# Minibinder edits against a bacterial deaminase-reductase domain

A site built largely from loops poses a mixed chemical problem: a binder must cover exposed nonpolar side chains while accommodating the charges and backbone groups between them. The target here is a bifunctional deaminase-reductase C-terminal domain-containing protein from candidate-phyla bacteria. All structures and binding outcomes below are computed, not measured.

Target sequence: MKTRIVMVMSADGVIAKSSNHNPTEWTSKEDQELYKKITKEAGVMIFGQSTYDAIGMPLPGRLNIVLTRENRQDIPGTLEHKQGDLKLILEDLAKRGFKLVIIGGGTIVNSRFLEAGLVDELQLTIEPKLFGAGLRLFDQIDVNIDLELIEVVKLNDNTLNLIYKIKKTSNL

Starting binder, 69 residues: SKEEERKRLKKELKEAYKELMKFLNSMAERVEKNGMPEQNPPPKDAEEFKKLMKRYDDIGKRLDELERQ

This is the structural model for those sequences.
Amino acid sequence: MKTRIVMVMSADGVIAKSSNHNPTEWTSKEDQELYKKITKEAGVMIFGQSTYDAIGMPLPGRLNIVLTRENRQDIPGTLEHKQGDLKLILEDLAKRGFKLVIIGGGTIVNSRFLEAGLVDELQLTIEPKLFGAGLRLFDQIDVNIDLELIEVVKLNDNTLNLIYKIKKTSNL
Amino acid sequence: SKEEERKRLKKELKEAYKELMKFLNSMAERVEKNGMPEQNPPPKDAEEFKKLMKRYDDIGKRLDELERQ
């Protein structure tokens, strides 16, 4: 089983100007279609409470896992609420037969998975925009991690999608 | 009795789940067939989801409390 961060960002690395910034206002249709396809093929996504609140309801056709300390009822097969050890969460998903798990952000969740050494791949859409300030892909982590470029696709005339493999230095 | 209350709550939970899933399936169909965005649903749909989810969540918590006794 592989774990992949899938995020869209501006050319200057901003994933949202604020926690309430609607991605559909500034992301390309091609990115939105690719995101839907990839996440449906994986069948499972993990994101933080703030990201889920911005989404507004469970994404259809996928198991939605919200990382939260709140005690909420799960919707079997659709929405699960998890907390605690990220490695144990991933081990459970592997036992359930998932082959690819999407980490859908936000900044804090991306950072937690990367710091734990639990990210295998990074898939980024780069939209032709500059925002200057805003929420970034990661926050307040001190890393120097090499990437291997696996694939580059032009989604349209001005939008790129990149897939990187994360080189694991801790395996040494 | 505790057993009668457990049976009633399980029935209510099943009904609340059915209504919630009917709504979510309807939304999924609108996304697929009508080009509706998957995220940031219209205020009316967001309000309906919150209402259905709250009812489902409240019943589930009552059942959990009963089974903990």

The binder meets the target with two helices and their connecting loop. Each mutant makes two edits to the running best, initially the starting binder.

## 1. p.Gln39Leu and p.Glu47Lys

Binder loop residue Gln39 rests against target Ile55; Glu47, in helix 2, has no stable partner. With these edits, the binder is predicted to bind worse, and neither is kept.

Leu39 adds target Tyr35 and Leu59, but binder Asn40 loses its backbone hydrogen bond to target Ile55. That loss may outweigh the extra packing.

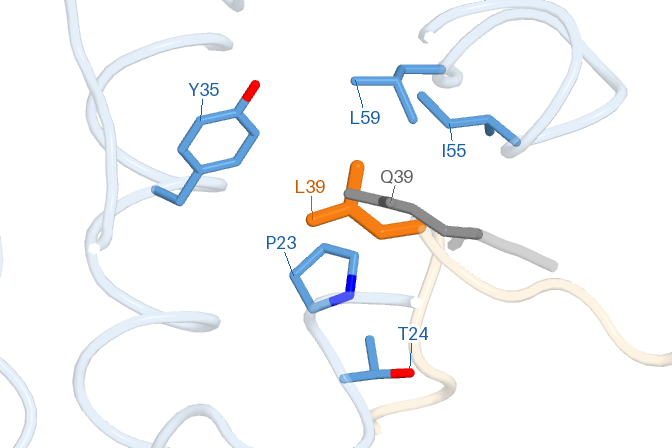
The p.Gln39Leu site, with the old side chain gray, the new one orange, and target residues including Tyr35, Ile55 and Leu59 blue. Only one of the repeated predictions is pictured each time, with dashes for its possible hydrogen bonds; some don't hold up in repeat predictions, and the text doesn't count them.

## 2. p.Ala28Ile and p.Asn40Gln

Ala28, in binder helix 1, touches target Pro60, while Asn40 pairs backbones with target Ile55. Under these edits, the modelled interface becomes much weaker, so both are dropped.

Ile28 adds target Gly61. Gln40 touches target Asn22 and trades the Ile55 bond for one to the Ala54 backbone. Either larger side chain could be shifting the fit.

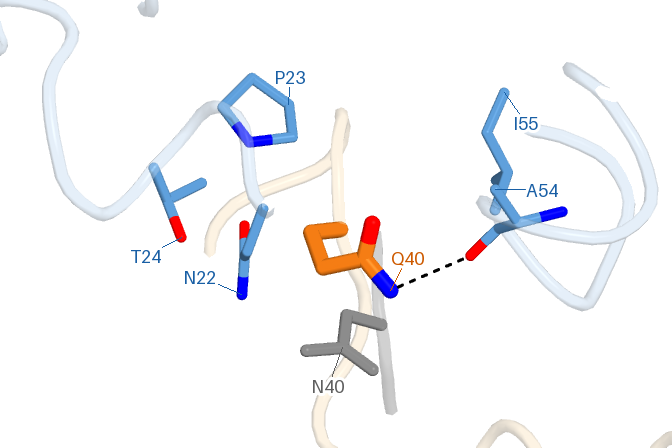
The p.Asn40Gln edit beside target Asn22, Ala54 and Ile55.

## 3. p.Leu20Phe and p.Met27Glu

In helix 1, Leu20 covers target Ile75 and Met27 covers target Met57. This mutant is expected to bind far worse and is discarded.

No reliable bound arrangement emerges. Placing a carboxylate against methionine is plausibly costly, though the bulkier phenylalanine may also interfere.

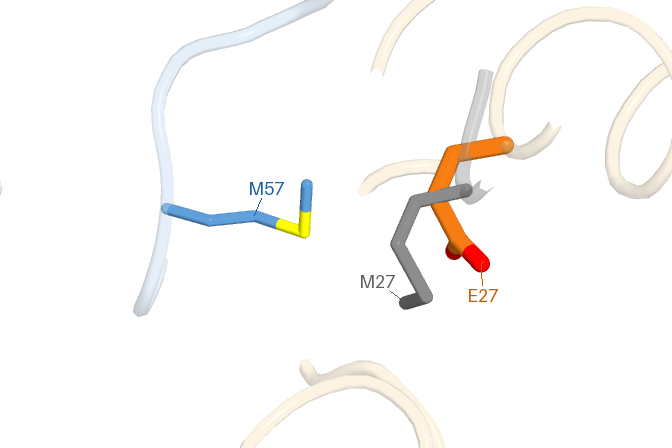
The p.Met27Glu edit beside target Met57.

## 4. p.Asn40Leu and p.Met53Ile

Binder Asn40 bonds to the target Ile55 backbone, and Met53, in helix 2, meets target Ile75. In silico, the pair should sharply lower affinity; the running best stands.

Both contacts survive, but binder Tyr17 leaves target Ile75 and binder Asp64 loses its bond to target Gln73. Branched isoleucine may seat helix 2 differently, although the contacts hardly explain so large a drop.

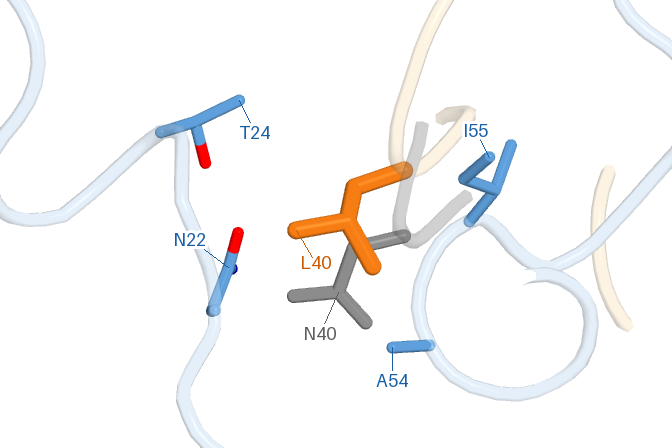
The p.Asn40Leu edit near target Asn22, Thr24 and Ile55.

## 5. p.Glu38Gln and p.Tyr56Glu

Binder loop residue Glu38 forms a salt bridge with target Arg62. Tyr56, in helix 2, lies against target Gln73 and bonds to the Asp74 backbone. Against the running best, this mutant loses heavily on predicted affinity and is dropped.

Gln38 holds Arg62 by a hydrogen bond alone, while Glu56 bonds to Gln73 but gives up Asp74. Losing the charge pair, the ring or both could account for this.

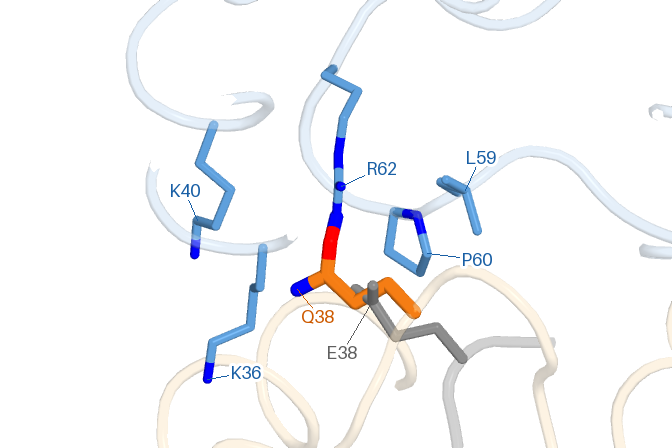
The p.Glu38Gln edit near target Lys36, Leu59 and Arg62.

## 6. p.Gln39Met and p.Met53Tyr

Binder Gln39 and Met53 touch target Ile55 and Ile75, respectively. If both are replaced, the binder is predicted to bind better, making this the running best.

Met39 spans target Tyr35, Ile55 and Leu59. Tyr53 keeps Ile75 and adds a hydrogen bond to the target Gln73 backbone, and binder Asn40 gains one to target Asn22. Both the flexible nonpolar chain and the hydroxyl-bearing ring plausibly suit their surroundings.

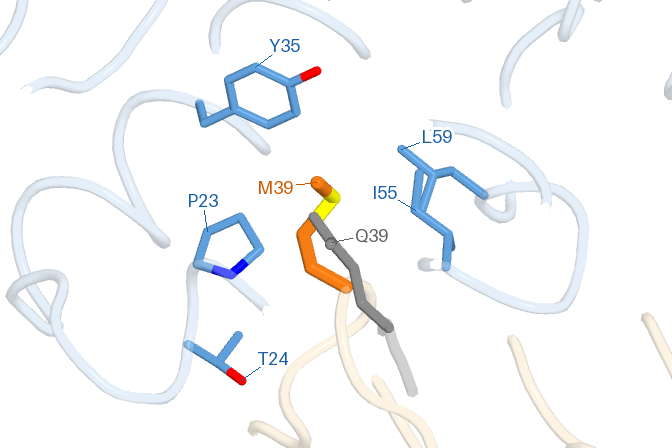
The p.Gln39Met edit among target Tyr35, Ile55 and Leu59.

## 7. p.Arg6Glu and p.Tyr53Met

Arg6, in helix 1, makes no lasting contact; binder Tyr53 engages target Ile75 and the Gln73 backbone. The computed interface becomes much weaker, so the edits are dropped.

Met53 touches both partners without the hydrogen bond. Since Glu6 also stays off the target, losing tyrosine is the likelier cause, though a longer-range charge effect remains possible.

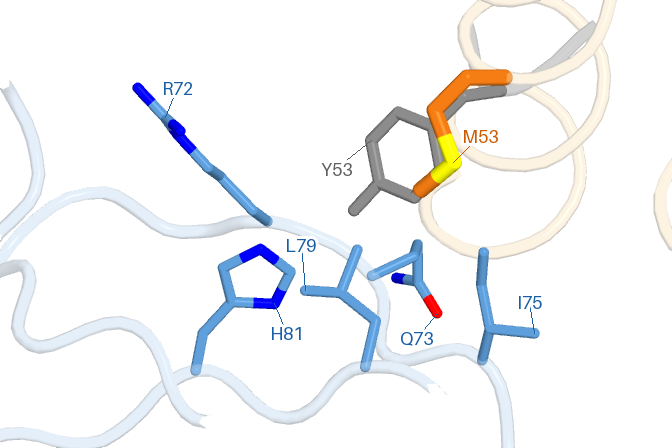
The p.Tyr53Met edit beside target Gln73 and Ile75.

## 8. p.Glu32Tyr and p.Glu38His

Binder Glu32, in helix 1, and Glu38 form salt bridges with target Lys40 and Arg62, respectively. With both replaced, expected binding is about the same, and the running best stays.

Tyr32 lies against target Lys36, Lys40 and Pro60 and bonds to the Pro60 backbone. Both new residues hydrogen-bond to Arg62. These contacts apparently offset the lost salt bridges.

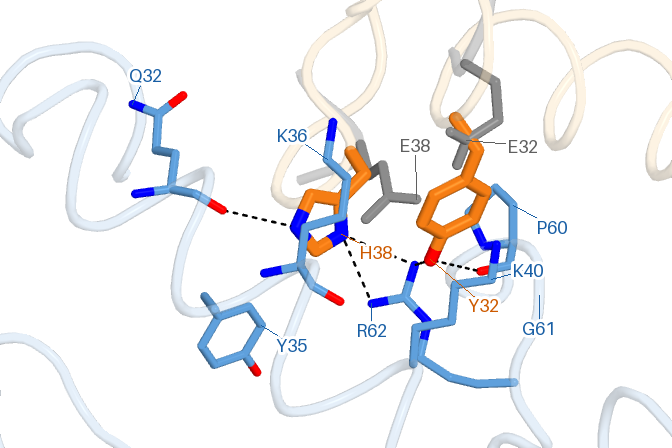
The p.Glu32Tyr and p.Glu38His edits near target Lys36, Lys40, Pro60 and Arg62.

## 9. p.Ala28Leu and p.Ala46Ser

Binder Ala28 sits on target Pro60, and Ala46, in helix 2, grazes target Gly56. In silico, these edits should lower affinity, and neither is retained.

Leu28 reaches target Gly61, as isoleucine does in mutant 2, while Ser46 stays peripheral. Position 28 may prefer a small residue, but neither mutant isolates it.

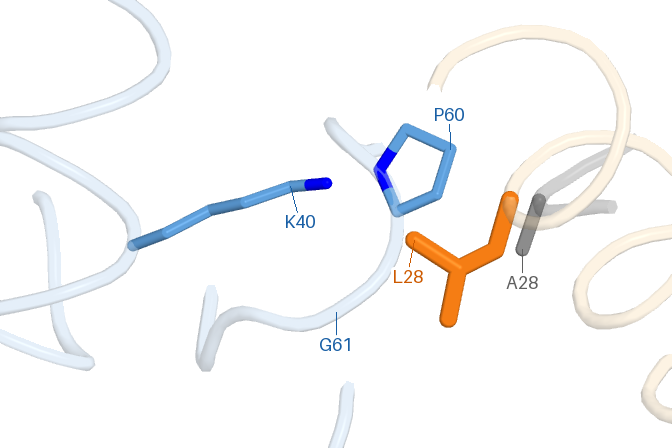
The p.Ala28Leu edit beside target Pro60 and Gly61.

## 10. p.Phe49Gly and p.Asp57Phe

In binder helix 2, Phe49 covers target Met57 and Pro58, and Asp57 bonds to the target Gln73 backbone. The mutant falls far behind the running best on predicted affinity and is discarded.

Its placement on the target is uncertain. Glycine removes a ring and can destabilize a helix, while phenylalanine cannot make a side-chain hydrogen bond; either could be responsible.

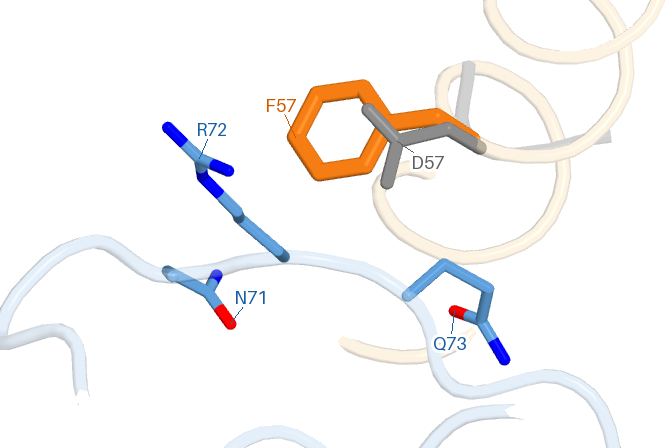
The p.Asp57Phe edit near target Asn71, Arg72 and Gln73.

## 11. p.Tyr17Asn and p.Leu20Met

In helix 1, Tyr17 now only brushes target Ile75 and Pro76, while Leu20 rests on Ile75. If these edits are made, the binder is predicted to bind about equally well, so the running best stays.

Met20 preserves the packing and Asn17 remains marginal, suggesting some latitude at both positions.

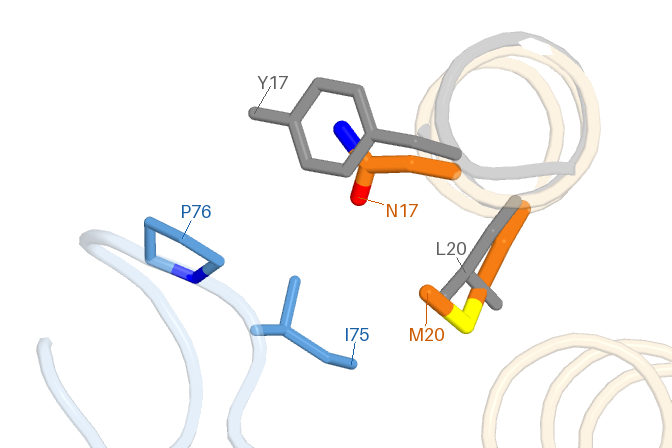
The p.Tyr17Asn and p.Leu20Met edits beside target Ile75 and Pro76.

## 12. p.Met27Leu and p.Met39Asn

Binder Met27 touches target Met57, and Met39 spans target Tyr35, Ile55 and Leu59. Under these edits, the modelled interface weakens; neither is kept.

Leu27 retains Met57 and adds target Pro60, whereas Asn39 only skims its neighbours. A short polar side chain probably covers that nonpolar patch poorly.

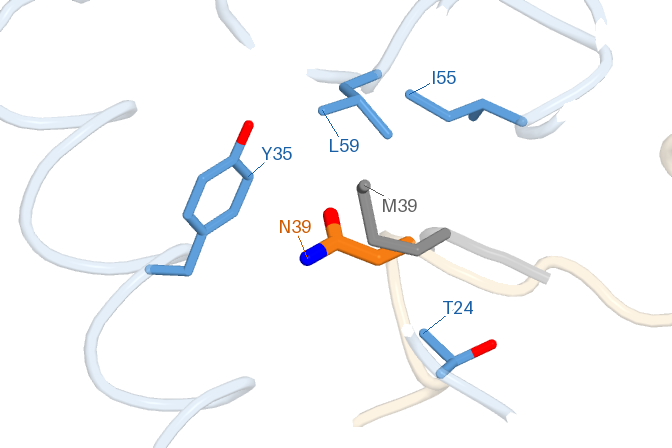
The p.Met39Asn edit among target Tyr35, Ile55 and Leu59.

## 13. p.Met21Thr and p.Tyr56Ile

Met21, in helix 1, lightly contacts target Ile75 and Thr78; binder Tyr56 engages target Gln73 and the Asp74 backbone. The mutant is expected to bind worse and is set aside.

Thr21 has no stable partner, and Ile56 keeps only the Gln73 packing. Binder Asn40, Lys61 and Asp64 also lose hydrogen bonds. Binder Tyr17 picks up the Asp74 backbone, apparently without compensating fully.

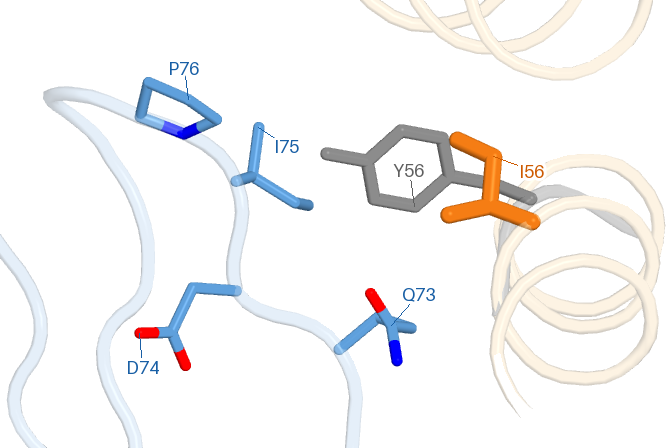
The p.Tyr56Ile edit beside target Gln73 and Asp74.

## 14. p.Phe49Trp and p.Asp64Gln

In helix 2, Phe49 covers target Met57 and Pro58, and Asp64 bonds to target Gln73. In silico, the edits should leave affinity about unchanged, and they are not carried forward.

Trp49 keeps both partners and adds target Ile75, while Gln64 preserves the bond. Each replacement seems to do its predecessor's job.

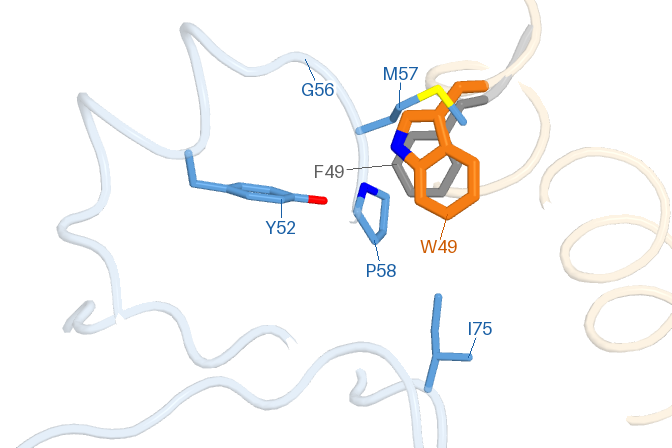
The p.Phe49Trp edit near target Met57, Pro58 and Ile75.

## 15. p.Glu38Asp and p.Tyr53Met

Binder Glu38 pairs with target Arg62, and Tyr53 bonds to the target Gln73 backbone. Against the running best, this mutant loses by a wide margin on predicted affinity and is dropped.

Asp38 keeps the salt bridge, but Met53 again lacks the hydrogen bond. Together with mutant 7, this points to the loss of tyrosine.

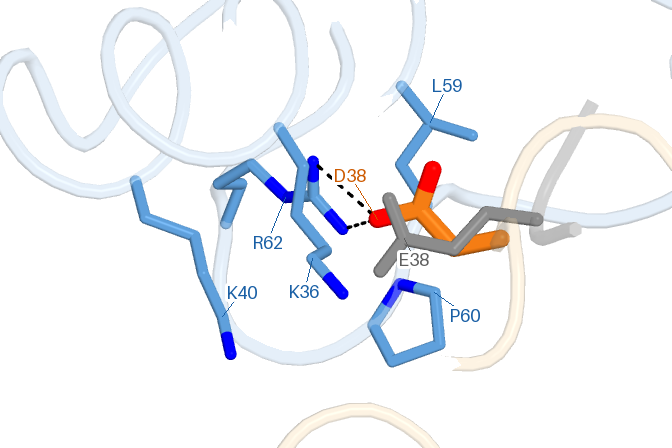
The p.Glu38Asp edit near target Lys36, Pro60 and Arg62.

## 16. p.Met27Trp and p.Ala46Lys

Binder Met27 lies on target Met57, while Ala46 just reaches target Gly56. With these edits, the binder is predicted to bind better, and both are kept.

Trp27 still contacts Met57, and Lys46 skims target Ala54, Ile55 and Met57. The broad indole may bury more surface, but the contacts do not show which edit helps.

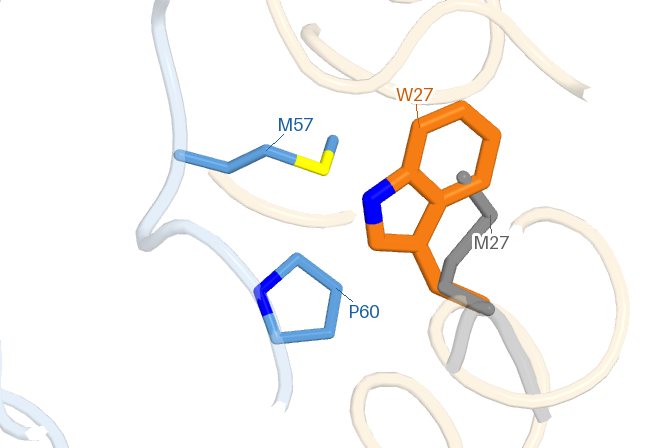
The p.Met27Trp edit beside target Met57 and Pro60.

## The final design

Mutant 16 is the overall best, with predicted binding far better than the start. It carries p.Met27Trp, p.Gln39Met, p.Ala46Lys and p.Met53Tyr.

Final sequence: SKEEERKRLKKELKEAYKELMKFLNSWAERVEKNGMPEMNPPPKDKEEFKKLYKRYDDIGKRLDELERQ

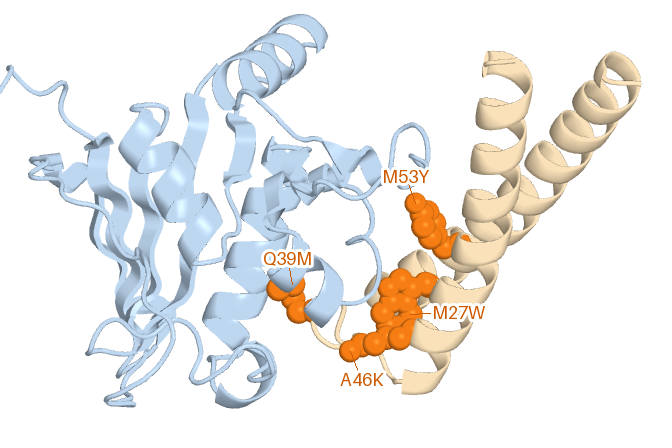
The final complex, with the target pale blue, the binder pale orange and side chains differing from the start as orange spheres.

## What this target wants from a binder

The predictions favor nonpolar cover over target Met57, Pro58 and Ile75, supplied by binder Leu20, Phe23, Leu24, Trp27 and Phe49. Methionine at 20 and tryptophan at 49 appear tolerated. Along target Asn71 to Asp74, they favor hydrogen bonds from binder Tyr53, Tyr56, Asp57, Lys61 and Asp64. Tyr53, which combines packing with a bond to the target backbone, has the strongest support.

In the binder loop, the favored pattern is methionine at 39, asparagine at 40, and a residue at 38 that engages target Arg62. That residue apparently need not be acidic, at least when histidine is accompanied by binder Tyr32.

The predictions argue against replacing either Tyr53 or Tyr56 with a nonaromatic residue, enlarging Ala28, or placing glutamate at 27, asparagine at 39, glycine at 49 or phenylalanine at 57 of the binder. Because the edits come in pairs, each of these single-position preferences remains an inference.